# A minibinder on the strand edge of a FeoA domain

The binder covers an exposed strand edge of a FeoA domain protein from Eubacteriales, along with the sheet face on one side of it and a methionine-rich helical surface on the other. Lysines and an arginine border the site.

Target sequence: MPISFVTEGKSVKIKNIQMNEKMGKKIKEMGFNIGADVEVVKNDGASLILGIQGSRVAISRGMAQKIIVE

Starting binder, 91 residues: MKLKLVKVERQIIPVFEEGEDGEELEIKLKGILDLYYVDENGEFAALDYIVVSMVKYDEKKEEAQYKKLDKELRKERKKVAKEHGLKLENQ

Structure prediction before any mutation:
Amino acid sequence: MPISFVTEGKSVKIKNIQMNEKMGKKIKEMGFNIGADVEVVKNDGASLILGIQGSRVAISRGMAQKIIVE
Amino acid sequence: MKLKLVKVERQIIPVFEEGEDGEELEIKLKGILDLYYVDENGEFAALDYIVVSMVKYDEKKEEAQYKKLDKELRKERKKVAKEHGLKLENQ
Repeated sequence: MPISFVTEGKSVKIKNIQMNEKMGKKIKEMGFNIGADVEVVKNDGASLILGIQGSRVAISRGMAQKIIVE
Repeated sequence: MKLKLVKVERQIIPVFEEGEDGEELEIKLKGILDLYYVDENGEFAALDYIVVSMVKYDEKKEEAQYKKLDKELRKERKKVAKEHGLKLENQ
């Protein structure tokens, strides 16, 4: 399911990234690789704050819809 | 249950958004305050946050943008702490 539907406080594993090569390359540099663990720190409906590899990153809901987790 | 604010932490985090055409990333810097709450027993109960400021990232102005956000965050952190009667140990 898209990470945008994950409840705050849950950790999930990235299954797929549905972005073009340019965008996909950039977010992989931030640690968004298939199989990576991501914590949903906050989800306010317009954006998400995520914990990944000990850092925090915010992404828009539009981008979150393209990150499929399990 | 009654929650007590015990810590306010400043953070500047990158925000990644799709550009209008969907092919490029837009980057912003978001200055936020993390609010840590404990319950009546002093155990962690909640983490909330507030957005203090946000700027469109400009690589040529990176240092100035961070300094501006940090200044705004320090000011707002003092205000929030005072409103909750919280003593700040570092400035």

Nothing here is measured in the lab; the structures and the effect of each mutation are computed predictions.

The binder's first strand pairs with the target through backbone hydrogen bonds, from binder P14 and F16 to target A58 and S60. Its second strand reaches both the helices and the sheet face, and its third lies by target K42. Each trial is compared with the baseline, the best design so far.

## The sheet face and the helical surface

Trial 1, D34W in the second strand, is predicted to strengthen binding greatly. The aspartate forms a salt bridge with target R56, whereas the tryptophan lies across target V41, K42, I49 and R56. Covering these aliphatic side chains and the stems of the basic ones is probably worth more than an exposed charge pair. W34 joins the baseline.

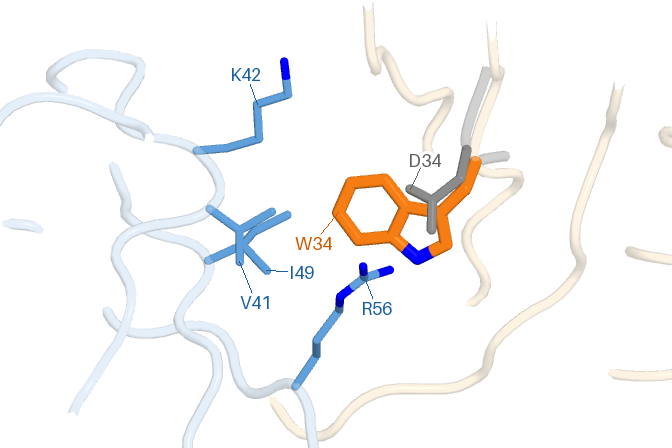
D34W beside target V41, K42, I49 and R56, with the old side chain gray, the new one orange and target residues blue. Each close-up shows one of several predicted models, with close polar atoms joined by dashes; the text counts only contacts that most of the models share.

Trial 2 combines E24T in a loop with L25K in the second strand, and predicted binding is sharply reduced. T24 touches target K26 but gives up the salt bridge to K22, while K25 loses the leucine's contacts with target M23, K26 and M63. New polar contacts with target R56 elsewhere do not compensate. Making the binder more positive beside these lysines may be costly, though the mutations cannot be judged separately. Both are dropped.

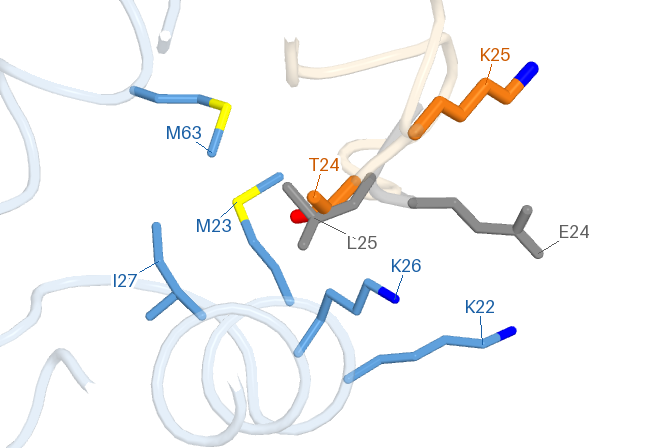
E24T and L25K with target K22, M23, K26 and M63.

Trial 3, F16L in the first strand, is expected to help. The backbone pairing survives, as does packing against target M30, V57 and I59, and in this model the side chain trades target M63 for I27. Binder P14 also reaches target M30. A branched, smaller residue may fit between strand and helix better than a flat ring. L16 is carried forward.

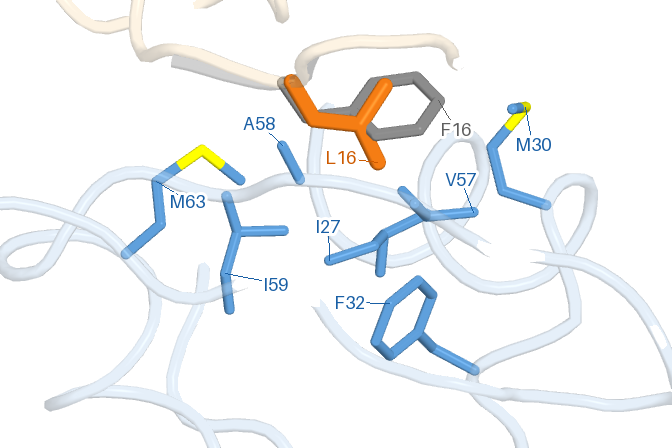
F16L among target I27, M30, V57, I59 and M63.

Trial 4 pairs Q11W in the first strand with W34Y and is predicted to be very harmful. In the baseline, Q11 and W34 both rest against target R56. The variant cannot be placed reliably on the target, so there are no new contacts to read. Crowding at position 11 and loss of the indole at 34 are both possible causes. Neither mutation is kept.

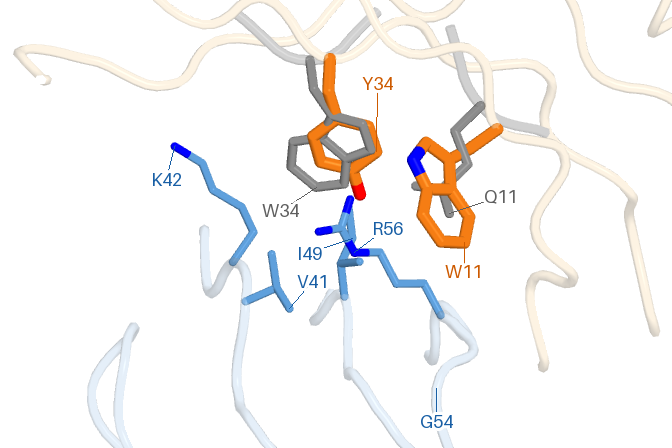
Q11W and W34Y with target V41, K42, I49 and R56.

## The rim, around target N20 and R56

Trial 5 makes the loop mutations E23D and L88E, and predicted binding is unchanged. Either acid at binder position 23 only grazes the target near N20 and M23, and position 88 has no lasting contact in either form. The baseline stays.

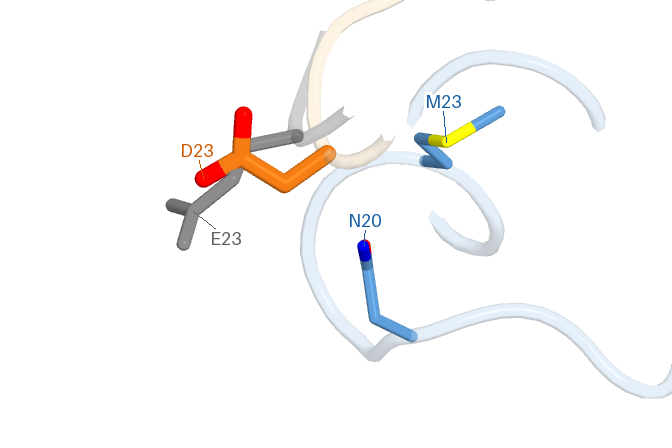
E23D near target N20 and M23.

Trial 6, Q11E with K30M in the second strand, is predicted to strengthen binding. E11 still rests on target R56 and adds a salt bridge to it, while the new methionine just brushes target I49 and A58. Binder I13 shifts from target I49 toward V57 and A58. The charge pair is the more obvious explanation, but this trial does not isolate it. Both mutations enter the baseline.

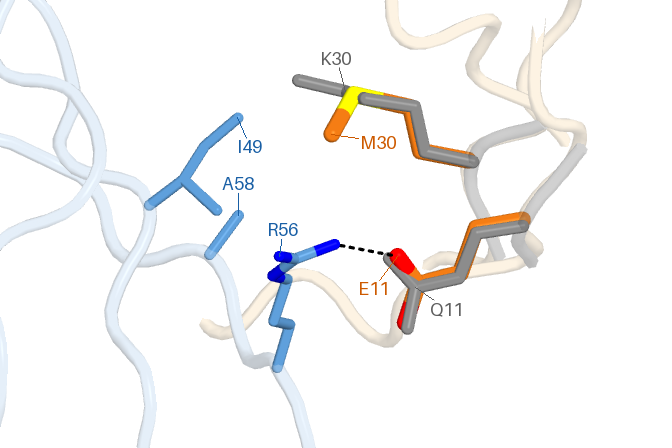
Q11E and K30M with target I49, R56 and A58.

Trial 7, E23L, is predicted to be harmless but brings no gain, so it is not kept. The hydrogen bond from this position to target N20 uses the binder's backbone, which leucine supplies as well as glutamate.

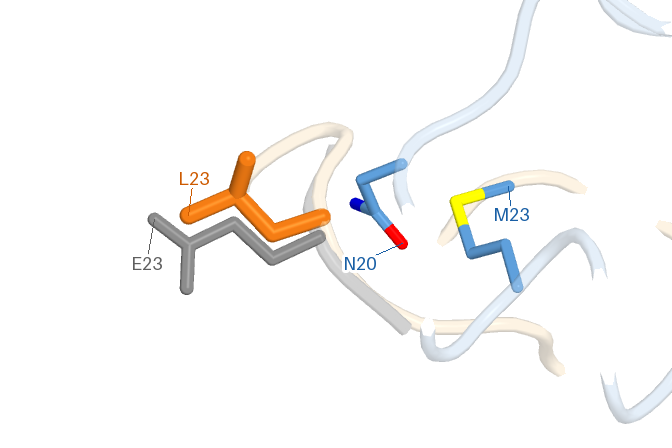
E23L beside target N20 and M23.

Trial 8, E23T, leaves predicted binding unchanged, and E23 stays. The bond to target N20 persists, and an added contact between binder E18 and target M63 makes no evident difference. With acidic, hydrophobic and small polar residues all tolerated, the side chain at 23 seems to matter little.

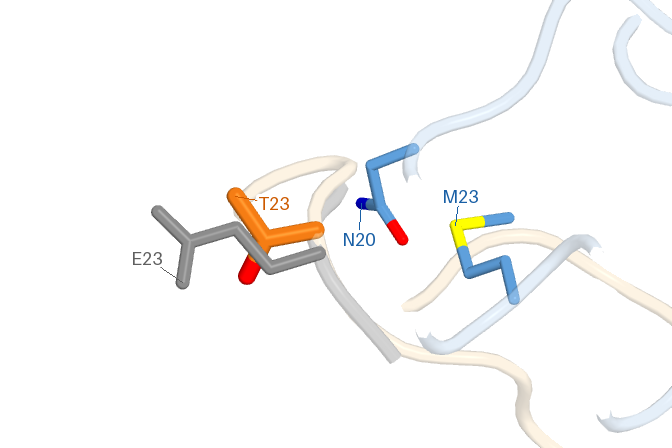
E23T beside target N20 and M23.

## The flanks, around target K42 and M63

Trial 9, Y49L in the third strand, is expected neither to help nor to hurt. Tyrosine lies against target K42 and I49, while leucine reaches only K42. The lost contact may be cheap because binder W34 also covers target I49. The baseline retains tyrosine.

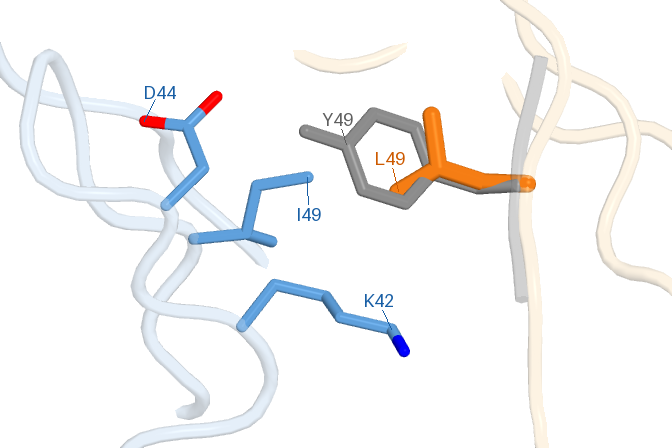
Y49L with target K42, D44 and I49.

Trial 10, L25E, is predicted to weaken binding and is discarded. Glutamate keeps contact with target M63 and exchanges K26 for M23. The neighbouring loop loses its hydrogen bond to target N20, and binder I13 loses target V57 and A58. Despite the nearby lysines, this position appears to face a nonpolar patch, where a carboxylate would pay for shedding water.

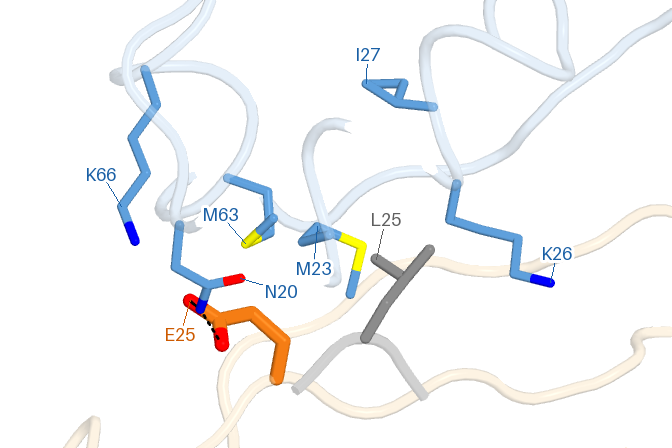
L25E among target N20, M23, K26 and M63.

With trial 11, Y49F, predicted binding is unchanged. Phenylalanine meets target K42 and I49 just as tyrosine does, suggesting that the hydroxyl is dispensable in this baseline. The mutation is not adopted.

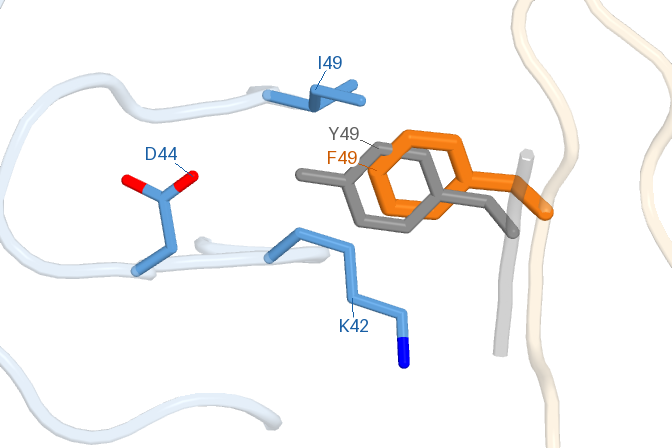
Y49F with target K42, D44 and I49.

Trial 12 combines L25I with the reversion M30K and is predicted to be harmless. Isoleucine holds target K26 and M63 and adds M23, consistent with a preference for nonpolar residues here. The restored lysine loses the methionine's faint contacts, and binder I13 moves back toward target I49. This hints that binder M30 contributes little, although the two mutations could offset each other. The baseline keeps L25 and M30.

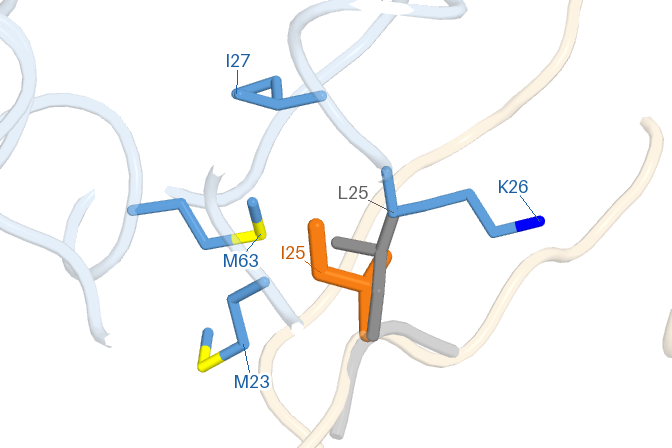
L25I among target M23, K26, I27 and M63.

## The binder's sheet and its periphery

Trial 13, I13D in the first strand, is expected to hurt badly. The isoleucine lies along target R56, V57 and A58, right beside the backbone pairing, and with aspartate the model finds no dependable bound arrangement. Aspartate removes hydrophobic surface and is a poor strand former, and either could unsettle the pairing. I13 stays.

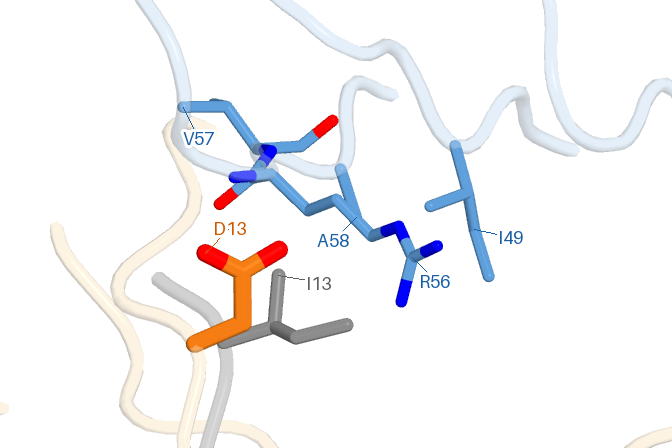
I13D, laid onto the earlier design's pose, with target I49, R56, V57 and A58.

Trial 14, Y36R in the second strand, has no appreciable effect on predicted binding. The tyrosine only skims target R56 and the arginine makes no persistent contact, so there is apparently little to lose. The baseline is unaltered.

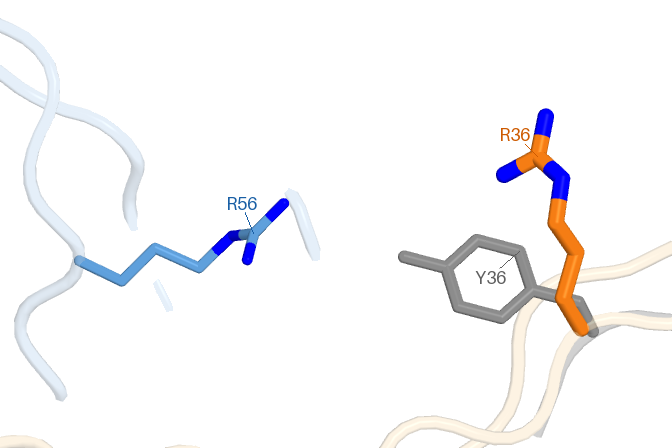
Y36R near target R56.

Trial 15, E59P in a binder loop, is predicted to be neutral and is not kept. Neither residue engages the target, and a new contact between binder E18 and target M23 brings no evident benefit.

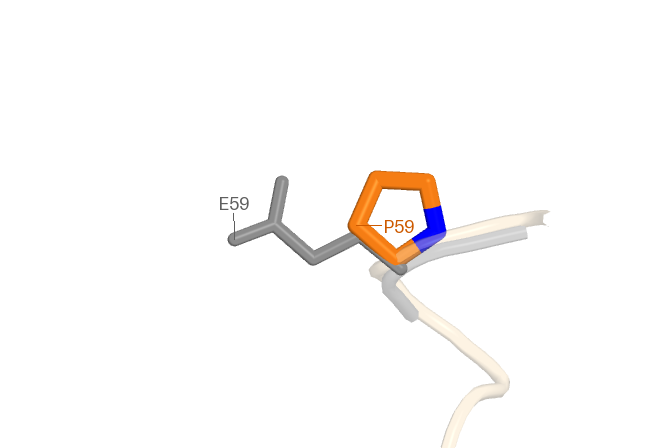
E59P, with no target residue close enough to draw.

Trial 16, L47P in the third strand, leaves predicted binding unchanged. The backbone hydrogen bond to target K42 survives. Proline has no amide hydrogen to donate, so the bond presumably uses this residue's carbonyl. L47 remains in the baseline.

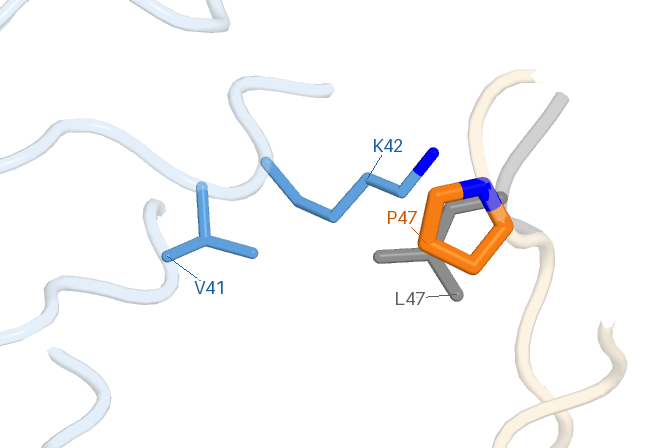
L47P beside target V41 and K42.

Trial 17, Y66L in the binder's helix, is expected to make no difference and is not carried forward. Neither side chain has a stable contact with the target. Binder I13 again trades target V57 and A58 for I49, which suggests that its exact packing can vary at little cost.

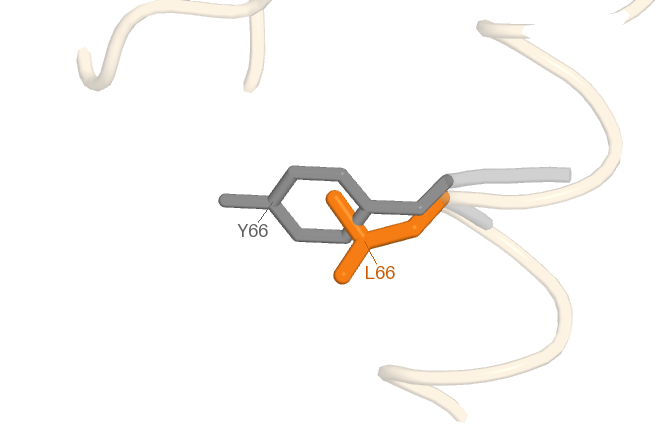
Y66L, with no target residue close enough to draw.

## The whole interface

The best design carries Q11E, F16L, K30M and D34W. It is predicted to bind much more strongly than the start, and its interface is modelled with confidence.

Final binder: MKLKLVKVEREIIPVLEEGEDGEELEIKLMGILWLYYVDENGEFAALDYIVVSMVKYDEKKEEAQYKKLDKELRKERKKVAKEHGLKLENQ

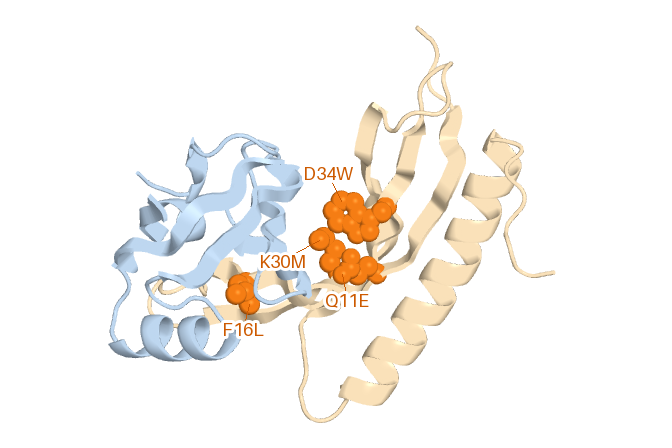
The final complex, with the target pale blue, the binder pale orange and side chains that differ from the start as orange spheres.

The predictions favor a binder that pairs a strand with target A58 and S60 and surrounds that pairing with nonpolar side chains. On the binder, that means isoleucine at 13, leucine rather than phenylalanine at 16, leucine or isoleucine at 25 against the helices, and tryptophan at 34 across target V41, K42, I49 and R56. Acidic residues suit the rim, where binder E11, E18 and E24 pair with target R56, K66 and K22 respectively, though none of these pairs is tested alone.

Binder positions 23 and 47 bond through the backbone and tolerate the substitutions tried, and 49 accepts leucine or phenylalanine. The predictions argue against aspartate at 13 or 34, a charged residue at 25, and the combination of tryptophan at 11 with tyrosine at 34.